A nanobody against ribosomal protein bL17, mutant by mutant

A histidine on a beta strand is the landmark of this site: the starting nanobody meets it with both CDR1 and CDR3. The target is the large ribosomal subunit protein bL17 of Mesomycoplasma hyopneumoniae, and around that histidine it presents charged residues on strands and a mixture of greasy and polar ones on helices. All the structures and outcomes here are computed predictions, and none has been checked at the bench.

The target sequence is: MANPHQIYRHDAAWDRQVFRSLATSLILHGHIKTTLDRAKRLRSVVEKLITKAKKNDLAARRQILSFLYGQKTKAGIKVMPYLFNKVAPRYQERNGGYTRIVRIPSRLGDNSKMAIIELV

The starting nanobody is: QVQLVESGGGVVQPGRSLRLSCAASGFTFSSYNMGWYRQAPGKQRELVASIYWLGDDTNYADSVKGRFTISRDNSKNTMYLQMNSLKPEDTAVYYCAKKTYTGDDDEELYWGQGTQVTVSS

Computed backbone of the complex, before any changes:
Amino acid sequence: MANPHQIYRHDAAWDRQVFRSLATSLILHGHIKTTLDRAKRLRSVVEKLITKAKKNDLAARRQILSFLYGQKTKAGIKVMPYLFNKVAPRYQERNGGYTRIVRIPSRLGDNSKMAIIELV
Amino acid sequence: QVQLVESGGGVVQPGRSLRLSCAASGFTFSSYNMGWYRQAPGKQRELVASIYWLGDDTNYADSVKGRFTISRDNSKNTMYLQMNSLKPEDTAVYYCAKKTYTGDDDEELYWGQGTQVTVSS
Repeated sequence: MANPHQIYRHDAAWDRQVFRSLATSLILHGHIKTTLDRAKRLRSVVEKLITKAKKNDLAARRQILSFLYGQKTKAGIKVMPYLFNKVAPRYQERNGGYTRIVRIPSRLGDNSKMAIIELV
Repeated sequence: QVQLVESGGGVVQPGRSLRLSCAASGFTFSSYNMGWYRQAPGKQRELVASIYWLGDDTNYADSVKGRFTISRDNSKNTMYLQMNSLKPEDTAVYYCAKKTYTGDDDEELYWGQGTQVTVSS
């Protein structure tokens, strides 16, 4: 997880990859279970992606592709068309409020505060 | 608290139809993939059909393809299984399941109580 040489700060590239993966999962599955802190950060990321996807212009497509690009999994290939063709159209008549965070019991073992973030 | 209540089971003759319903509460139904599973006596519980949270994609066990149709109505928090051309092999307890994605293609399943479907002549 943390690089020993960077014990008090995360690599920005690593952090971006984590949130790229979380955003992909949320878009494809409609929800994801994660820590409360990650859910709060993911809310901002995904709501911005949805707002851009609603515009559906060339600039928006390039910006979203730049963020989501680099995932070679089945999910990573599927997420761009799913966002533009299935998810974003659901929200054409709404501005913001696309996500909801539900707290759930803390994770056993390390007692981390946990949540589910949902597309609503 | 999550509740899944199945209904619509019964005893029917081969070739007839049944429609199962799963009423969901205690969670945001429209955000979750859902599925129907069944367990015949002496066998393991098996997937029958699943449906994506948006209702845009479905998956079926080979043994029921073309005969069963899964659907959902997110406005009513209800999932359905239309079972046509029923066979004795379809006899089982049918379970509604909420599927929570946990990463790395893993899912946690929450089960309803089940409804009995019996197909006999």

Residues are numbered sequentially along each chain, without an antibody numbering scheme, and the landmark is target His31. Binder Ser31 and Tyr32 in CDR1 touch both it and target Glu118. CDR2 lies against the helical surface around target Tyr82, while in CDR3, Tyr101 rests on target His31 and Glu108 forms a salt bridge with target Lys33. Each mutant is compared with the parent sequence, meaning the best design up to that point.

The first mutant, Ser31Thr/Leu54Ile, is predicted to bind far worse. In the parent, Ser31 of CDR1 hydrogen bonds through its backbone to target His31, bonds to the backbone of target Leu119 and sits against Glu118. Leu54 of CDR2 lies on target Tyr82, Lys86 and Arg90. Both substitutions add a branch next to the backbone, which may crowd a close fit, but the mutant cannot be placed reliably on the target and neither can be blamed alone.

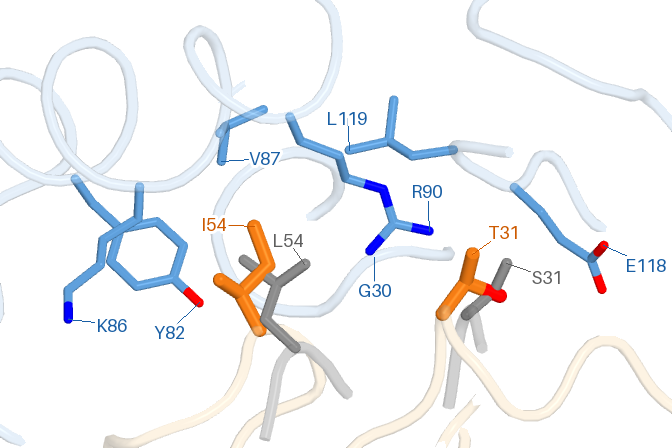
Ser31Thr/Leu54Ile, with old side chains in gray, new ones in orange and target residues, including Tyr82, Arg90 and Glu118, in blue. Each close-up shows one of several predicted models, with close polar atoms joined by dashes; the discussion ignores those that don't recur across predictions.

Tyr52Lys, in CDR2, improves predicted binding and becomes the parent sequence. The tyrosine hydrogen bonds to target Lys78 and leans on target Tyr82, whereas the lysine only grazes target Leu28 and Tyr82. Since the position gives up interactions, the contacts do not explain the gain.

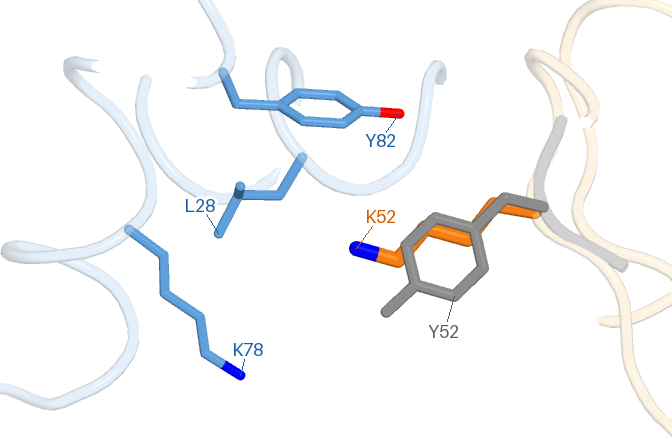
Tyr52Lys with target Leu28, Lys78 and Tyr82.

With Thr28Asp in CDR1, the modelled interaction gets weaker. The threonine hydrogen bonds to target Arg100 and Glu118, and a neutral hydroxyl suits such an oppositely charged pair. The aspartate loses those bonds, rests against target Val120 and brings its negative charge close to Glu118. Lost bonding and repulsion probably outweigh a new hydrogen bond from binder Ser30 to target Arg90, and the threonine stays.

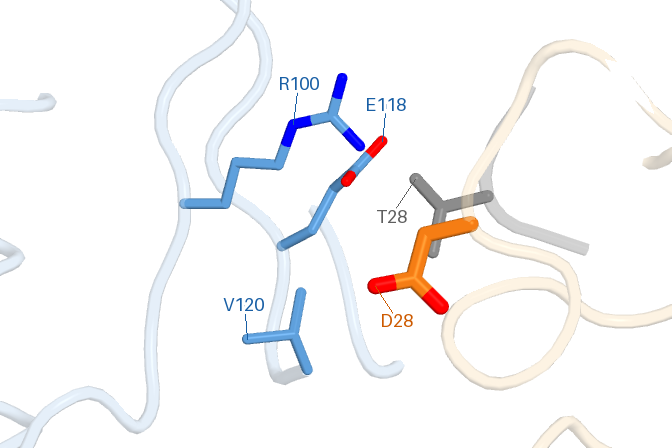
Thr28Asp with target Arg100, Glu118 and Val120.

Thr100Ser, in CDR3, sharply reduces predicted binding and is dropped. The threonine brushes target His31 and Ile116, the serine brushes only His31, and the binder even gains contacts elsewhere, so the interface offers little explanation. Perhaps the branched threonine helps hold the loop in shape.

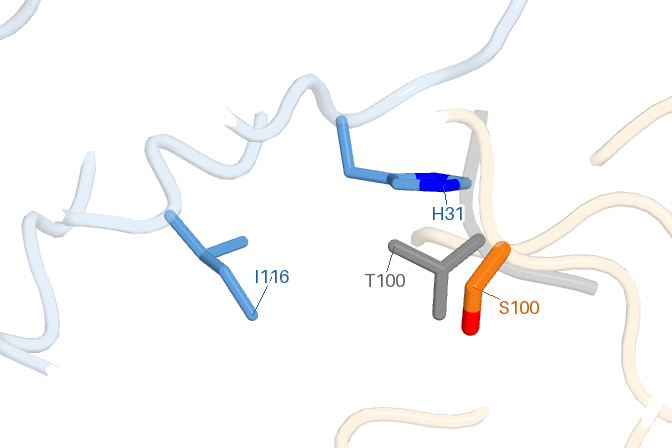
Thr100Ser with target His31 and Ile116.

The CDR2 mutant Trp53Thr is predicted to bind worse. The tryptophan spreads across target His29, Gly30, Tyr82, Val87 and Leu119 and hydrogen bonds to the backbone of target Leu28. Threonine is presumably too small to fill that space, and it makes only glancing contact with target His31, Glu118 and Leu119. The nanobody shifts, forming some new bonds but losing those from its Thr28 to target Arg100 and Glu118. The parent keeps its tryptophan.

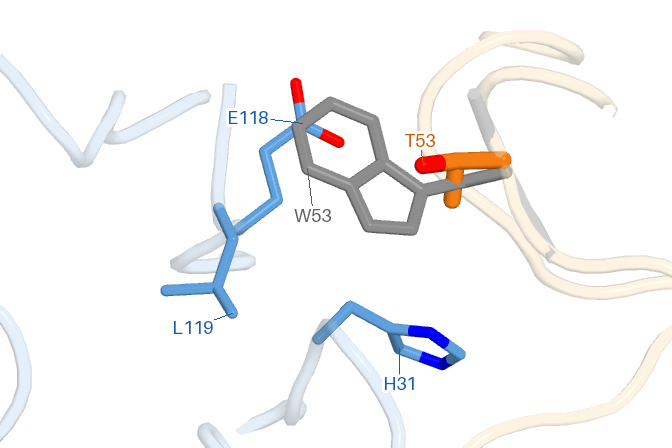
Trp53Thr, with the old binder superposed on the new pose, beside target His31, Glu118 and Leu119.

Thr102Ile/Asp104Ile, in CDR3, makes the modelled interaction stronger, and both substitutions are carried forward. Thr102 hardly reaches target Lys33, but Ile102 packs against it. Asp104 has no lasting contact, whereas Ile104 settles on target Thr24 and Ala75 and its backbone hydrogen bonds to target Ser25 and His29. Binder Lys52 also gains a bond to the backbone of target Leu28, though Tyr101 lets go of target Ser25 and Ile32. The nonpolar side chains seem to seat the loop on the target, but this mutant cannot divide the credit between them.

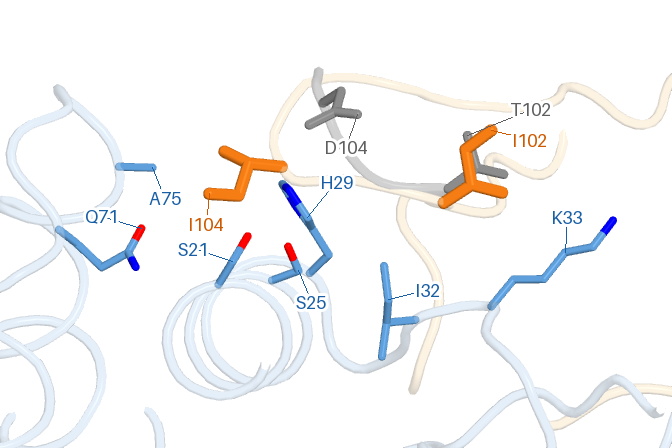
Thr102Ile/Asp104Ile, with the old binder superposed on the new pose, among target residues including Ser25, His29, Lys33 and Ala75.

Made in this new parent, Thr100Ser reduces predicted binding and is again set aside. Here the threonine packs against target Lys33, while the serine merely skims target His31. The bonds from binder Lys52 to the target Leu28 backbone and from the binder Ile104 backbone to target Ser25 also go, suggesting that the missing methyl group is felt beyond its own position.

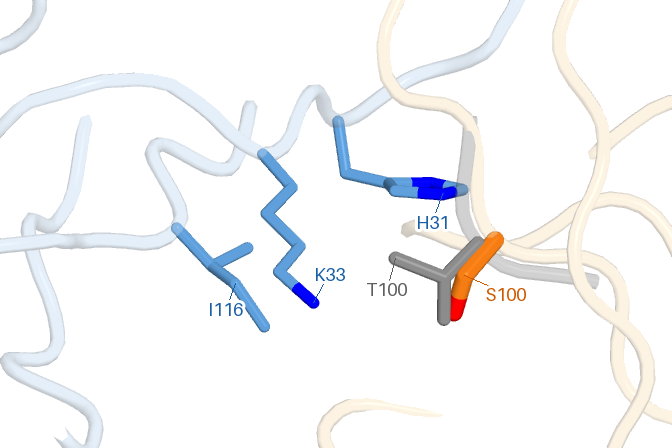
Thr100Ser with target His31, Lys33 and Ile116.

Asn33Tyr, in CDR1, is predicted to bind much worse, so the parent stands. The asparagine only lightly touches target His29 and His31, yet with tyrosine there the nanobody finds no dependable pose. An aromatic ring may not fit so near the middle of the interface, though no trustworthy contacts are available to confirm that.

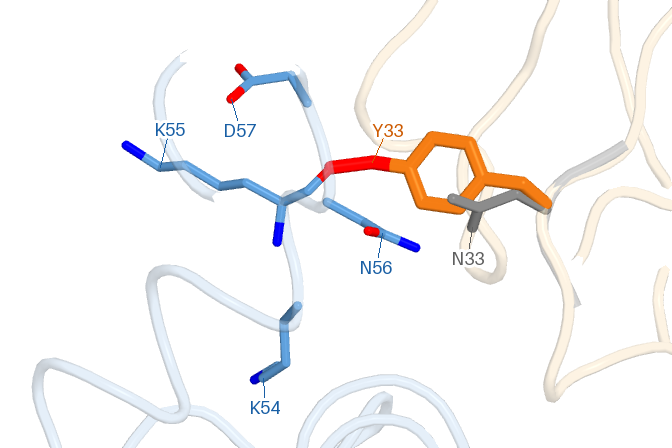
Asn33Tyr, with the old binder superposed on the new pose, and target Lys54, Lys55, Asn56 and Asp57.

Gly103Ser, in CDR3, slightly improves predicted binding and joins the parent sequence. Glycine and serine make the same faint contact with target Ser25, His29 and Ile32, and binder Thr100 eases off target Lys33. Nothing there accounts for the small gain, although serine might make the loop a little less flexible.

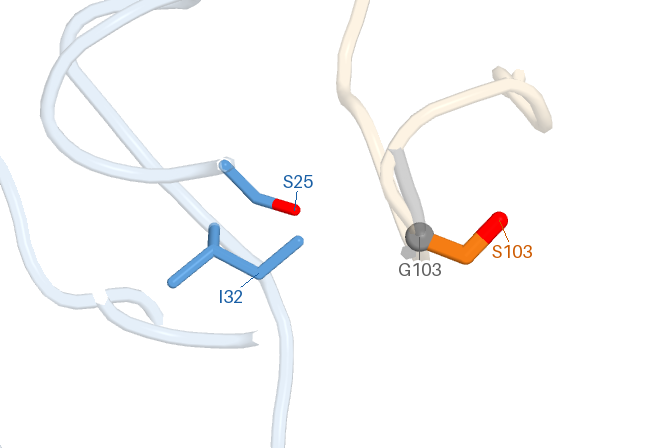
Gly103Ser with target Ser25 and Ile32.

With Tyr32Ser in CDR1, the modelled interaction gets far weaker. The tyrosine lies against target His31 and Glu118 and hydrogen bonds to the glutamate, while serine keeps only a marginal contact with the histidine. Its neighbours rearrange: binder Ser31 gains a bond to Glu118 but loses the target Leu119 backbone, and binder Thr28 loses target Arg100. A hydroxyl alone appears to be no replacement for the ring's reach and surface, and the tyrosine is retained.

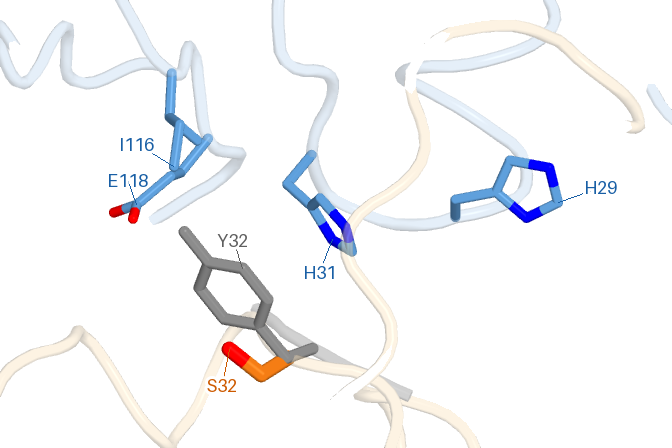
Tyr32Ser with target His29, His31, Ile116 and Glu118.

Asp56Val/Ile102Trp changes CDR2 and CDR3 together, and predicted binding is greatly reduced. Asp56 touches and hydrogen bonds to target Tyr82, whereas valine, with no polar side-chain group, rests on target Lys86. Trp102 keeps the contact with target Lys33 and extends to Met114. Binder Lys52 and Trp53 also come away from Tyr82, so a loosened CDR2 is a plausible cause, but the bulky new tryptophan could contribute as well. Neither substitution is kept.

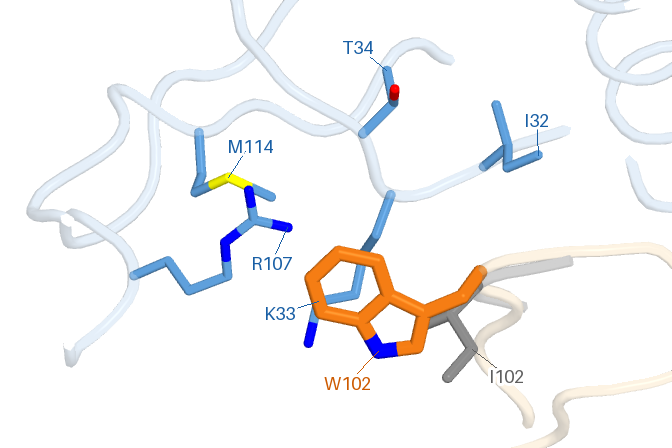
Ile102Trp with target Ile32, Lys33, Thr34, Arg107 and Met114.

Asn33Leu, in CDR1, leaves the modelled interaction much weaker and is discarded. The parent's asparagine just reaches target His29 and His31, while the mutant has no reliable placement. Leucine is only modestly larger than asparagine, so polarity may matter here as well as size: a small polar side chain seems better suited to the two histidines than either leucine or tyrosine.

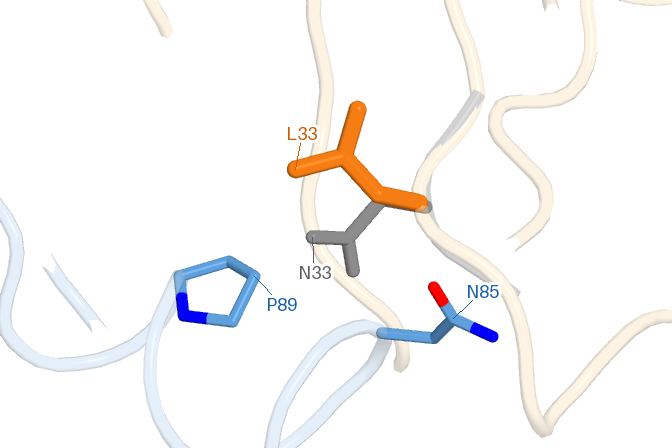
Asn33Leu, with the old binder superposed on the new pose, and target Asn85 and Pro89.

The CDR3 mutant Ile104Asn is predicted to bind worse and is not taken forward. In the parent, the isoleucine sits on target Thr24, Ser25 and Ala75, with its backbone bonded to Ser25 and His29. Asparagine holds none of these contacts, and binder Tyr101 takes up target Ser25 instead. This isolates position 104 and, since aspartate there also fails to engage, suggests that a nonpolar side chain is what brings the backbone within bonding distance.

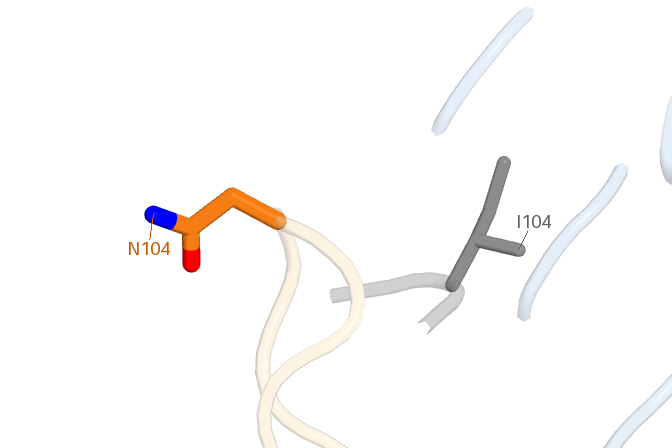
Ile104Asn, with the old binder superposed on the new pose and no target residue near enough to be drawn.

On the current parent, Thr100Ser greatly reduces predicted binding, and the threonine remains. It makes only slight contact with target His31, Lys33 and Ile116, too little to explain why the serine mutant has no convincing pose. The substitution has now fared worse in three backgrounds, which fits a role for threonine in shaping CDR3.

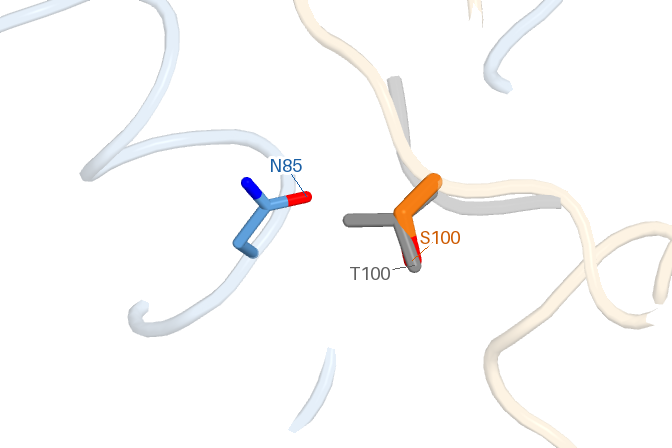
Thr100Ser, with the old binder superposed on the new pose, and target Asn85.

Asn33Asp, in CDR1, is predicted to bind slightly better and is kept. Aspartate grazes target His29 and His31 just as asparagine does, and binder Lys52 slips off target Tyr82, so the contacts show no reason for the gain. Unlike tyrosine and leucine, aspartate preserves the small polar shape, and its negative charge may agree with the nearby histidines.

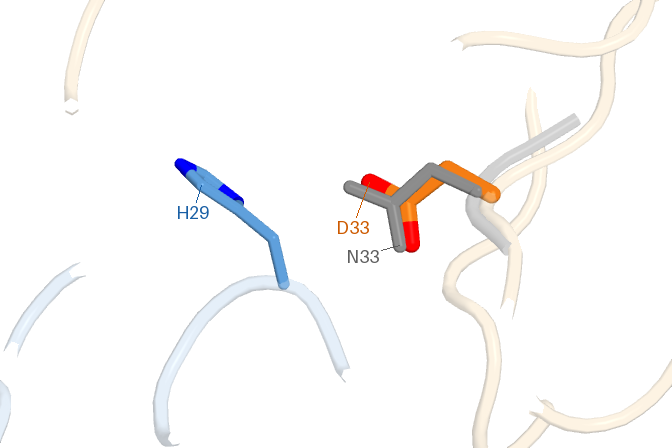
Asn33Asp with target His29.

That mutant is the best design overall. It carries Asn33Asp/Tyr52Lys/Thr102Ile/Gly103Ser/Asp104Ile and is predicted to bind far better than the starting nanobody, with a confidently modelled interface.

Its sequence is: QVQLVESGGGVVQPGRSLRLSCAASGFTFSSYDMGWYRQAPGKQRELVASIKWLGDDTNYADSVKGRFTISRDNSKNTMYLQMNSLKPEDTAVYYCAKKTYISIDDEELYWGQGTQVTVSS

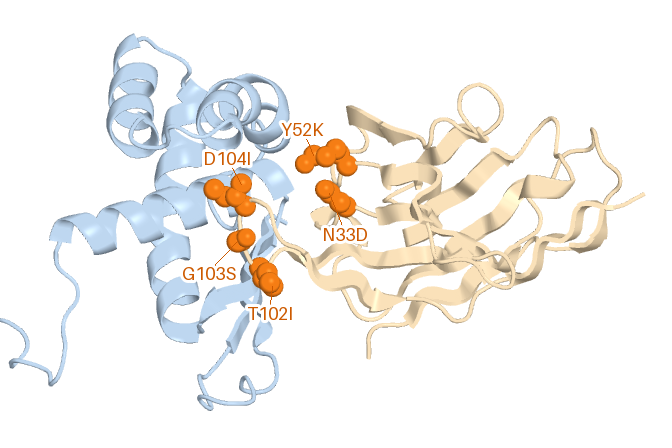
The whole final complex, with the target in pale blue, the binder in pale orange and the side chains that differ from the start as orange spheres.

The predictions favor a binder that surrounds target His31 and covers the neighbouring helices. In CDR1, that means a neutral hydroxyl at position 28 for target Arg100 and Glu118, a tyrosine at 32 against His31 and Glu118, and a small polar residue at 33, with aspartate slightly ahead. In CDR2 they favor a broad aromatic side chain, Trp53, and lysine over tyrosine at 52. In CDR3 they favor threonine at 100 and a nonpolar residue at 104 near target Ser25 and Ala75, with a slight preference for serine at 103. Binder Ser31, Leu54, Asp56, Tyr101, Ile102 and Glu108 also carry the interface, though none is tested on its own. The things to avoid are a negative charge at 28, small replacements for the rings at 32 and 53, a bulky or greasy residue at 33, serine at 100, and a short polar side chain at 104.